# A nanobody against a helical face of Cas2

A phenylalanine on a helix of bacterial Cas2, a CRISPR-associated endoribonuclease, gave this site its character. Its ring lay among alanines, valines, a glycine and a serine, with arginines adding positive charge. A nanobody directed at this surface was mutated in steps, each made from the best design so far, called the baseline. All the structures and binding outcomes described here came from computation, and none was measured.

Target sequence: MSMTVVVTRNVSARVRGFLASAMLEVAPGVYTAPRISPAVRERVWAVLSDWFPNEDEASIVMVYQQRDLAGGQAVLTLGSPPIDFVEVDGLVLARRNPSCTER

Starting nanobody: QVQLQESGGGLVQPGGSLRLSCAASGFTSEPLIMYWVRQAPEKGLEWVSTIVTRTGRTYYKDSVKGRFTVSRDNAKNTLYLQMNSLKPEDAAQYYCAAYSIEDDELTKYRGQGTQVTVSS

Co-folded model of the target and the binder:
């Protein structure tokens, strides 16, 4: 079992309440679970994915240890702005498409 | 097995009040959350309010905040929704729902619903 982290932005109270029931909110929009089982984690993500079309300008990122993946972690995302992940020389890097006005 | 039975719906005038109840039975462990969703004709399901069962913390959709109060009687495993200052846009079929972890499975449960009608 390993740490799972969920980071949210602009999510509804529905999403916050659900995450707070299964995880510890350690900062606004940041939830951790040190010993969540893979099965429950997968189902938590399924619920978030099911609800997400009803969210407005929100994003959700889930990160957990996955030793079988490049970089040793799994990163699941929902929302905007899109984050592209690319592999360069065995490293998994985040690439963000430029927004014309964002600093 | 798990059953959620809503009651308390009806016809009210704008500005009126209703109290919905949801009797829950058949859970082998306490659900993580209990919540209310609603569906108006030709619309999708809309989340209304949640209570986290372990802590009692409550969460509300912005448009009902201050008008609706969700609560739970832990001894009777009954979920309530007190709806005050009702508006025409609150008219919908209201469903009680829950998520529970049983045997390492996260399962959603939802009742049959109760109708709330708001008319002048």
């Amino acid at each position: 079992m390993s740490m799972t982290v969920v980071v949210t932005r602009n999510v509804s109270a529905r999403v916050r309440g659900f995450l707070a029931s299964a995880m510890l909110e350690v900062a606004p929009g940041v939830y951790t679970a040190p010993r969540i089982s893979p099965a429950v984690r997968e189902r938590v993500w399924a619920v978030l994915s099911d609800w997400f079309p009803n969210e407005d300008e929100a994003s959700i990122v889930m990160v957990y240890q996955q030793r079988d993946l490049a970089g040793g972690q799994a990163v699941l995302t929902l929302g905007s702005p899109p984050i592209d992940f690319v592999e360069v020389d065995g490293l998994v890097l985040a690439r963000r498409n430029p927004s014309c006005t964002e600093r | 097995q798990v059953q959620l039975q809503e009651s308390g719906g009806g016809l009210v005038q704008p500005g009126g009040s209703l109290r919905l109840s949801c009797a829950a039975s058949g859970f082998t462990s306490e659900p993580l959350i209990m919540y209310w969703v609603r569906q108006a004709p030709e619309k999708g399901l809309e989340w209304v309010s949640t209570i986290v069962t372990r802590t009692g913390r409550t969460y509300y959709k912005d448009s009902v905040k201050g008008r609706f109060t969700v609560s739970r009687d832990n001894a009777k495993n009954t979920l309530y929704l007190q709806m005050n200052s009702l508006k025409p846009e609150d008219a919908a079929q209201y469903y009680c729902a829950a998520y529970s972890i049983e045997d390492d499975e996260l399962t959603k449960y939802r009742g049959q619903g109760t109708q709330v009608t708001v008319s002048s």

Residues are numbered sequentially along each chain, not by an antibody convention. In the starting model, the nanobody's framework residue Trp47 rested on target Ala13 and Arg14. Its second binding loop, CDR2, met the same helix through Val52 and Tyr59. Its third, CDR3, brought Tyr99 and Leu106 against target Phe18 and reached the helix bearing Val40 and Arg43.

## Ile101Val

Ile101Val in CDR3 was predicted to impair binding. The isoleucine had rested against target Val40, and the variant could not be placed reliably. Valine is one carbon shorter, so it may have fallen short of that nonpolar partner.

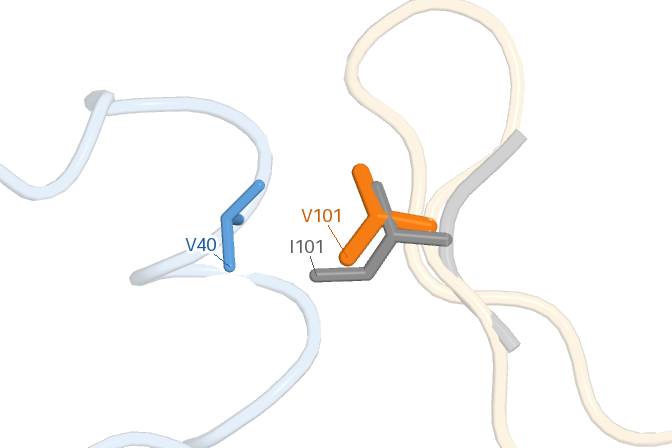
Ile101Val is shown beside target Val40, with the old side chain in gray, the new one in orange and the target in blue. Only one of the repeated predictions is pictured each time, with dashes for its possible hydrogen bonds; some don't hold up in repeat predictions, and the text doesn't count them.

## Tyr99Pro

The calculation strongly disfavored Tyr99Pro. The CDR3 tyrosine had lain against target Phe18 and Val47, and no dependable binding geometry emerged without it. Proline removes the aromatic surface and also restricts the backbone, either of which could have been responsible.

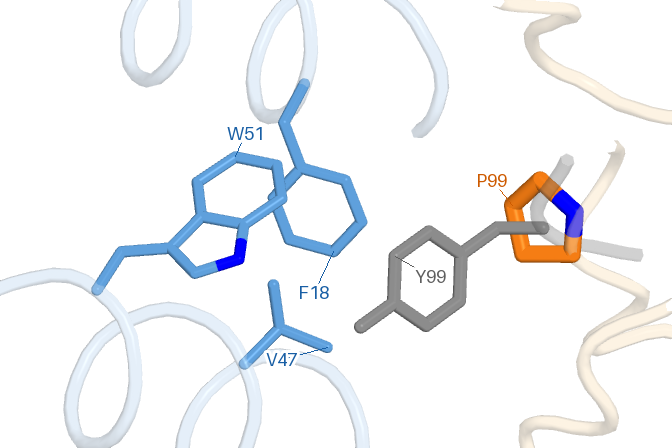
Tyr99Pro is shown with target Phe18, Val47 and Trp51.

## Leu32Phe

Leu32Phe in CDR1 was expected to hurt considerably. Leucine had only grazed target Ser21, yet the variant's placement became uncertain. A light contact need not mean spare room, and the rigid ring may have crowded the target or the neighboring loops.

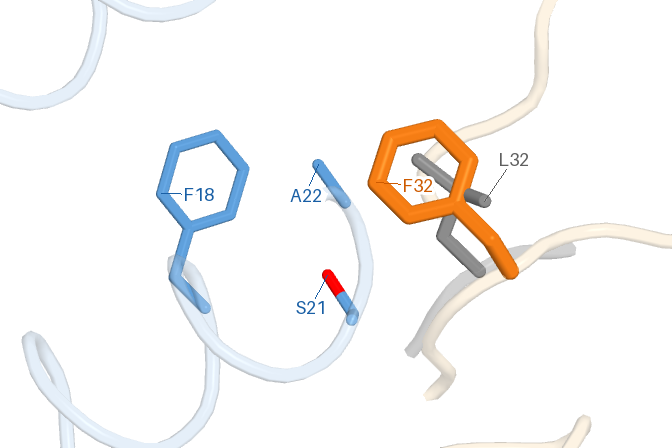
Leu32Phe is shown near target Phe18, Ser21 and Ala22.

## Leu32Pro + Ile101Leu + Glu105Asp

Together, Leu32Pro + Ile101Leu + Glu105Asp were predicted to impair binding severely. The original residues had, respectively, brushed target Ser21, leaned on Val40 and formed a salt bridge with Arg43. Aspartate keeps the charge with less reach, leucine branches differently, and proline constrains a loop. With no trustworthy model of the variant, their effects could not be separated.

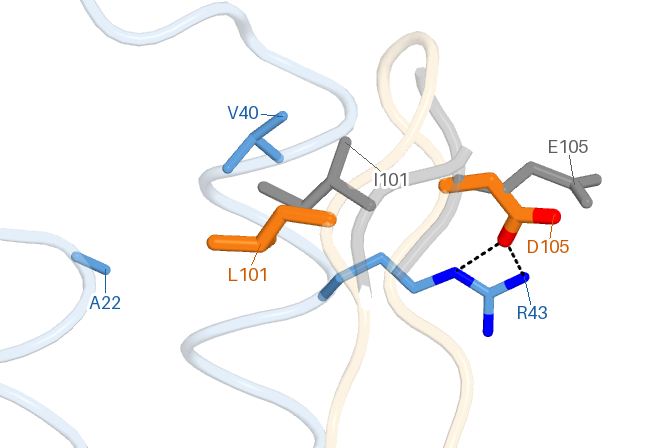
Glu105Asp and Ile101Leu are shown with target Ala22, Val40 and Arg43.

## Lys108Gln

Lys108Gln in CDR3 was strongly favored by the calculation and became the baseline. Lysine had made no lasting contact with the target, whereas glutamine lightly touched Arg43. So small a contact hardly explained so large a gain. More plausibly, a neutral amide relieved repulsion between the lysine and that positively charged arginine.

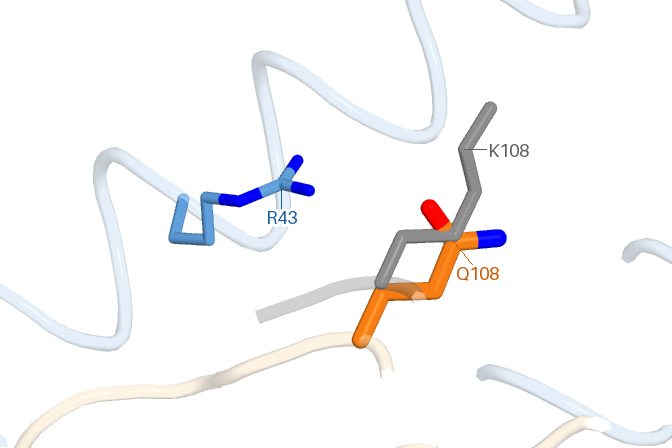
Lys108Gln is shown beside target Arg43.

## Val52Gln

Made on the new baseline, Val52Gln was expected to hurt badly. Valine had sat against target Ser21. Glutamine reached both Ala20 and Ser21, but the nanobody's Tyr59 lost its contact with target Arg16. The longer, polar side chain may have shifted CDR2 or buried an amide without a hydrogen-bond partner.

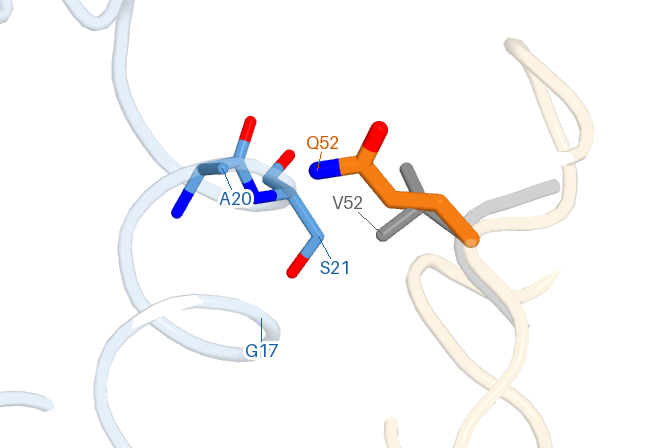
Val52Gln is shown with target Gly17, Ala20 and Ser21.

## Leu32Phe + Tyr59Asp + Tyr99Glu

The combination Leu32Phe + Tyr59Asp + Tyr99Glu was heavily disfavored by the calculation. In the baseline, Leu32 now nestled against target Ser21 and Ala22, Tyr59 covered Ala13, Arg16 and Gly17, and Tyr99 met Phe18 and Val47. The variant had no reliable placement. Carboxylates are costly to strip of water and probably replaced the rings poorly, although Leu32Phe had already been disfavored alone.

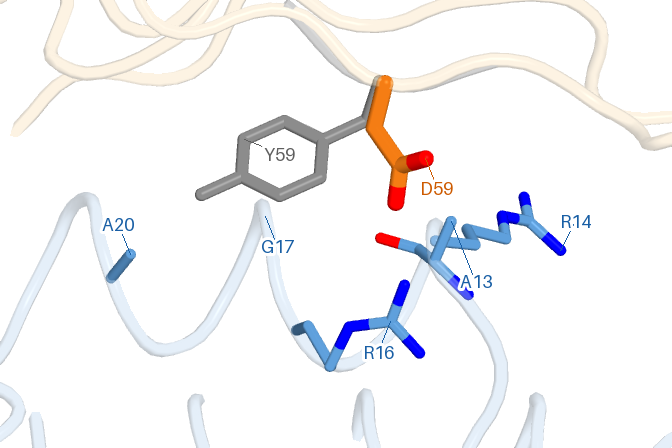
Tyr59Asp is shown near target Ala13, Arg16 and Gly17, with the variant laid onto the earlier design's pose.

## Asp104Phe + Leu106Trp + Gln108Glu

Asp104Phe + Leu106Trp + Gln108Glu, all in CDR3, were predicted to impair binding greatly. Asp104 had hydrogen-bonded to target Ser37, Leu106 had fitted among Phe18, Arg43 and Val44, and Gln108 had skimmed Arg43. The new contacts could not be established. Two bulky rings may have overfilled this region, outweighing any attraction between glutamate and the arginine.

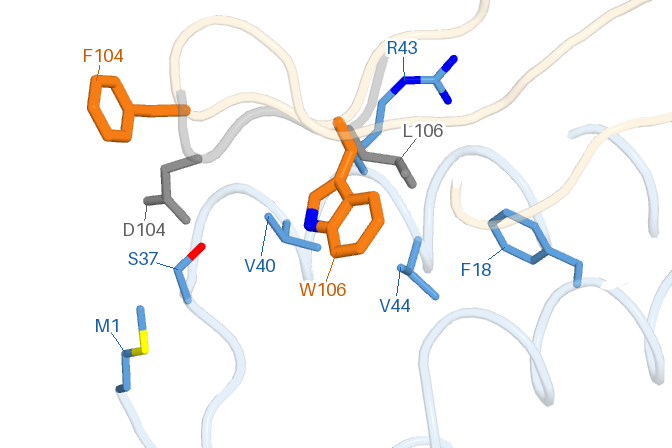
Leu106Trp and Asp104Phe are superimposed on the earlier pose near target Phe18, Ser37, Val40, Arg43 and Val44.

## Tyr59Phe + Ile101Thr + Leu106Arg

The step Tyr59Phe + Ile101Thr + Leu106Arg was expected to hurt substantially, and it gave no credible complex. It took the hydroxyl from the ring over target Ala13, Arg16 and Gly17, and put a polar residue where isoleucine had met Val40. It also introduced a positive charge where leucine had touched Phe18, Arg43 and Val44. That charge was a plausible cause, but it was never tested alone.

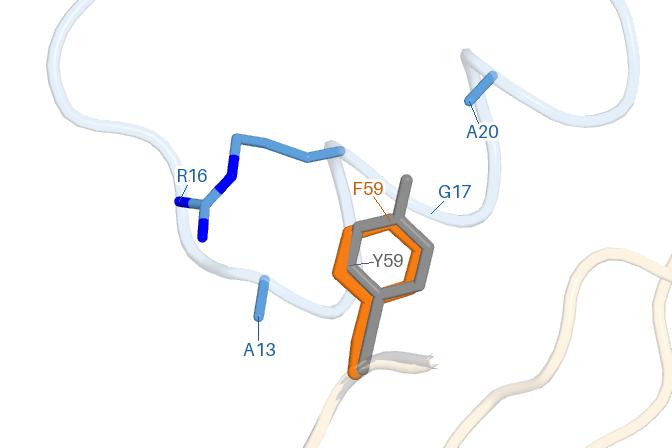
Tyr59Phe is overlaid on the earlier pose with target Ala13, Arg16, Gly17 and Ala20.

## Asp104His

The calculation disfavored Asp104His. Aspartate's hydrogen bond to target Ser37 gave way to glancing contacts with Ser37, Ala39 and Val40. These apparently did not repay the loss of a directed bond, and giving up a negative charge near an arginine-bearing helix may have added to the cost.

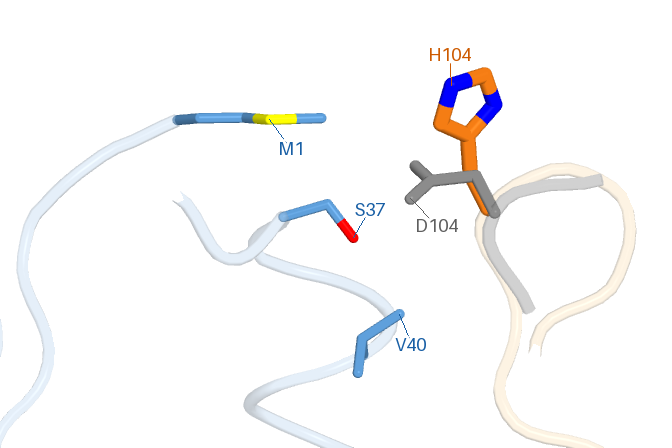
Asp104His is shown with target Met1, Ser37 and Val40.

## Arg54Ile + Thr107Asn + Gln108Thr

Arg54Ile + Thr107Asn + Gln108Thr were predicted to impair binding sharply, and the nanobody's position became doubtful. Arg54 in CDR2 had hydrogen-bonded to the backbone of target Ala20, which an isoleucine side chain cannot do. Thr107 had lacked a regular partner, and Gln108 had just reached target Arg43. Losing the backbone bond offered one possible explanation.

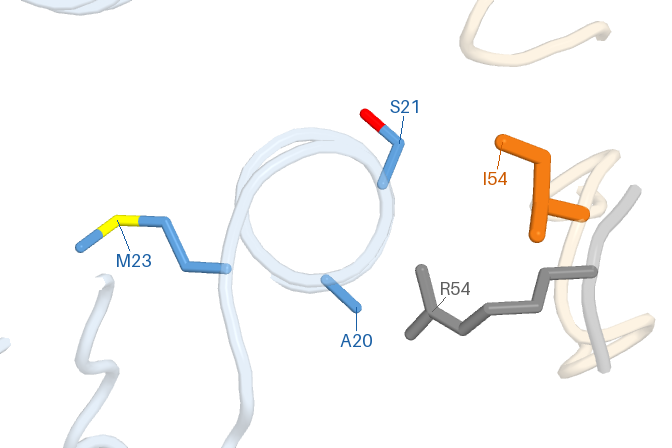
Arg54Ile is shown near target Ala20, Ser21 and Met23.

## Leu32Ser + Val52Ser + Asp104Met

The calculation strongly disfavored Leu32Ser + Val52Ser + Asp104Met. Leu32 and Val52 had both pressed against target Ser21, with Leu32 also meeting Ala22. Small polar serines would supply less covering surface, and methionine would hardly reproduce the bond from Asp104 to target Ser37. These remained inferences, since the variant's geometry was unresolved.

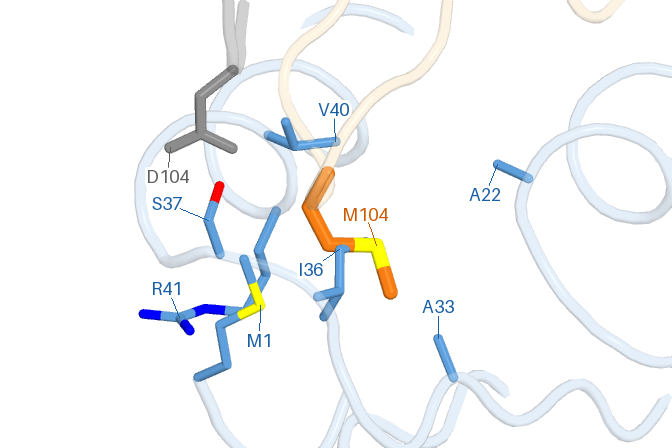
Asp104Met is laid onto the earlier pose among target residues including Ile36, Ser37, Val40 and Arg41.

## Arg54Val + Asp104Met + Leu106Trp

Arg54Val + Asp104Met + Leu106Trp were expected to hurt a great deal. They replaced the residues that had hydrogen-bonded to target Ala20 and Ser37, and enlarged the one seated among Phe18, Arg43 and Val44. No convincing arrangement was found. Lost polar anchors and crowding could both have contributed.

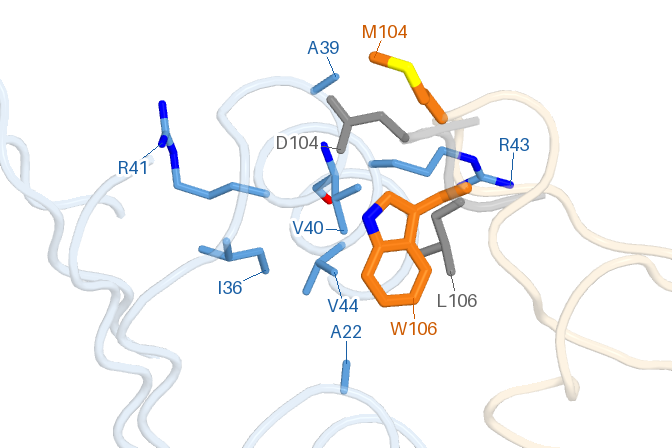
Leu106Trp and Asp104Met are overlaid on the earlier pose near target Ala39, Val40, Arg43 and Val44.

## Thr107Asn

Alone, Thr107Asn was predicted to leave binding about unchanged, and it was not kept. Neither residue at this CDR3 position made persistent contact with the target. The earlier loss with Arg54Ile + Thr107Asn + Gln108Thr therefore probably arose from one or both of the other mutations.

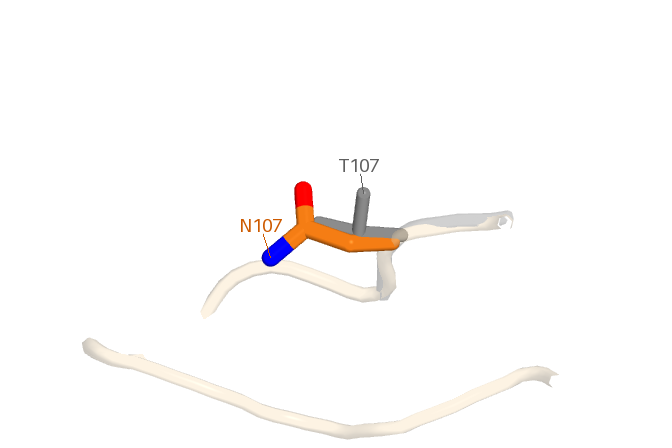
Thr107Asn is shown with no target residue close enough to be drawn.

## Ile33Ala + Arg57Lys + Glu102Asp

Ile33Ala + Arg57Lys + Glu102Asp were predicted to improve binding, and all three entered the baseline. In CDR1, Ile33 had brushed target Gly17, Phe18 and Ser21, while alanine brushed only Ser21. In CDR2, Lys57 made a faint contact with target Glu25, where arginine had made no steady one. Position 102 in CDR3 had no regular partner before or after.

Elsewhere, the nanobody's Val52 gained contact with target Ala20, while Tyr59 lost Ala13, Tyr99 lost Val47 and Leu106 lost Val44. The smaller alanine may have let the nanobody settle differently, and lysine may have added a weak attraction to the glutamate, but no single mutation could be credited.

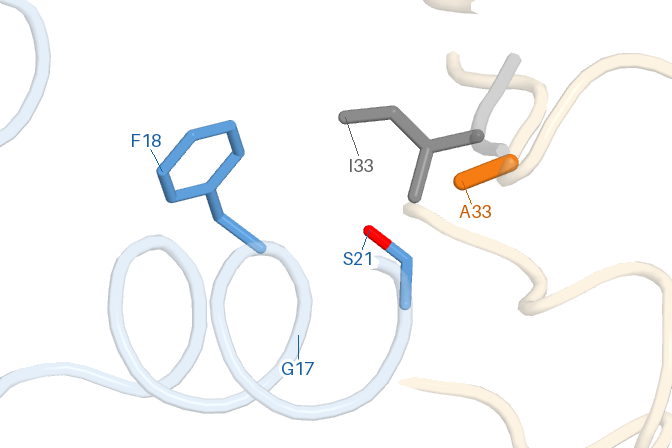
Ile33Ala is shown with target Gly17, Phe18 and Ser21.

## Ala33Gly + Tyr99Gly + Gln108Asp

Against this baseline, Ala33Gly + Tyr99Gly + Gln108Asp were heavily disfavored by the calculation. Tyr99 had lain against target Phe18 and Ser21 and hydrogen-bonded to the serine. Ala33 had grazed Ser21, and Gln108 had grazed Arg43 and Val47. The variant could not be positioned with confidence, perhaps because the ring was gone and two glycines loosened the loops.

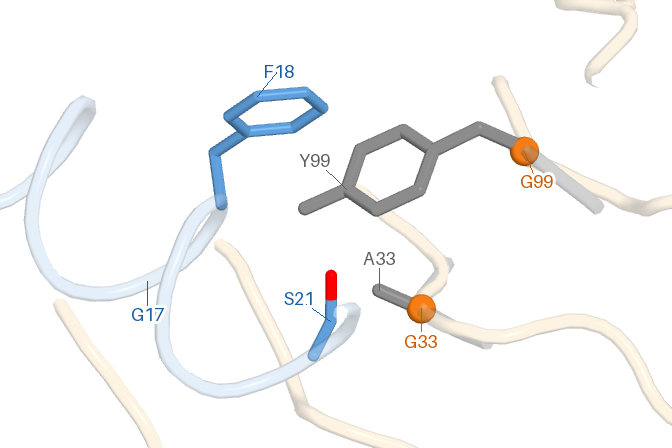
Tyr99Gly and Ala33Gly are superimposed on the earlier pose beside target Gly17, Phe18 and Ser21.

## Val52His + Lys57Tyr + Asp104Trp

Val52His + Lys57Tyr + Asp104Trp were predicted to impair binding severely. Rings replaced the valine against target Ala20 and Ser21, the lysine near Glu25 and the aspartate bonded to Ser37. Excess bulk and lost polar pairing were likely causes, though the model was too uncertain to show either.

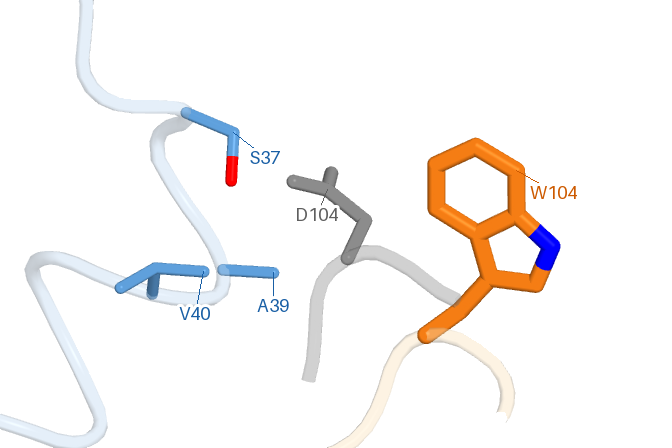
Asp104Trp is laid onto the earlier pose with target Ser37, Ala39 and Val40.

## The resulting design and what the site favored

The best design carried Ile33Ala + Arg57Lys + Glu102Asp + Lys108Gln. The calculation favored it strongly over the start, with moderate confidence in its predicted interface.

Final nanobody: QVQLQESGGGLVQPGGSLRLSCAASGFTSEPLAMYWVRQAPEKGLEWVSTIVTRTGKTYYKDSVKGRFTVSRDNAKNTLYLQMNSLKPEDAAQYYCAAYSIDDDELTQYRGQGTQVTVSS

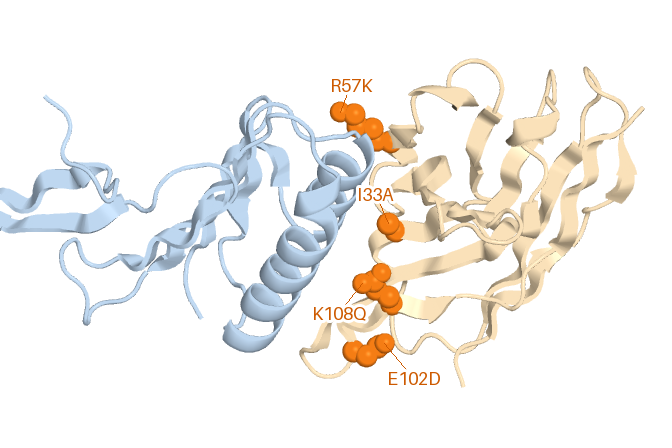
The final complex is shown with the target in pale blue, the nanobody in pale orange and the side chains that differ from the start as orange spheres.

The predictions favored a binder that met target Phe18 with an aromatic residue at 99 and a medium-sized aliphatic one at 106. In the final model, Tyr99 also hydrogen-bonded to target Ser21, and Leu106 extended to Val40 and Arg43. The nanobody's Trp47 and Tyr59 laid their rings over target Ala13, Arg14, Arg16 and Gly17, while Leu32 and Val52 supplied compact nonpolar surfaces from Ala20 to Ala22.

Among the polar positions, the predictions favored aspartate at 104 to bond with target Ser37, and neutral glutamine over lysine at 108, near target Arg43. Alanine at 33, lysine at 57 and aspartate at 102 were supported only as a set.

Single mutations argued against a ring at 32, a longer polar residue at 52, proline at 99, a shorter side chain at 101 and histidine at 104. Less directly, the combined steps suggested avoiding acids in place of the interface tyrosines, bulk or positive charge at 106, and loss of the hydrogen-bonding side chain at 54.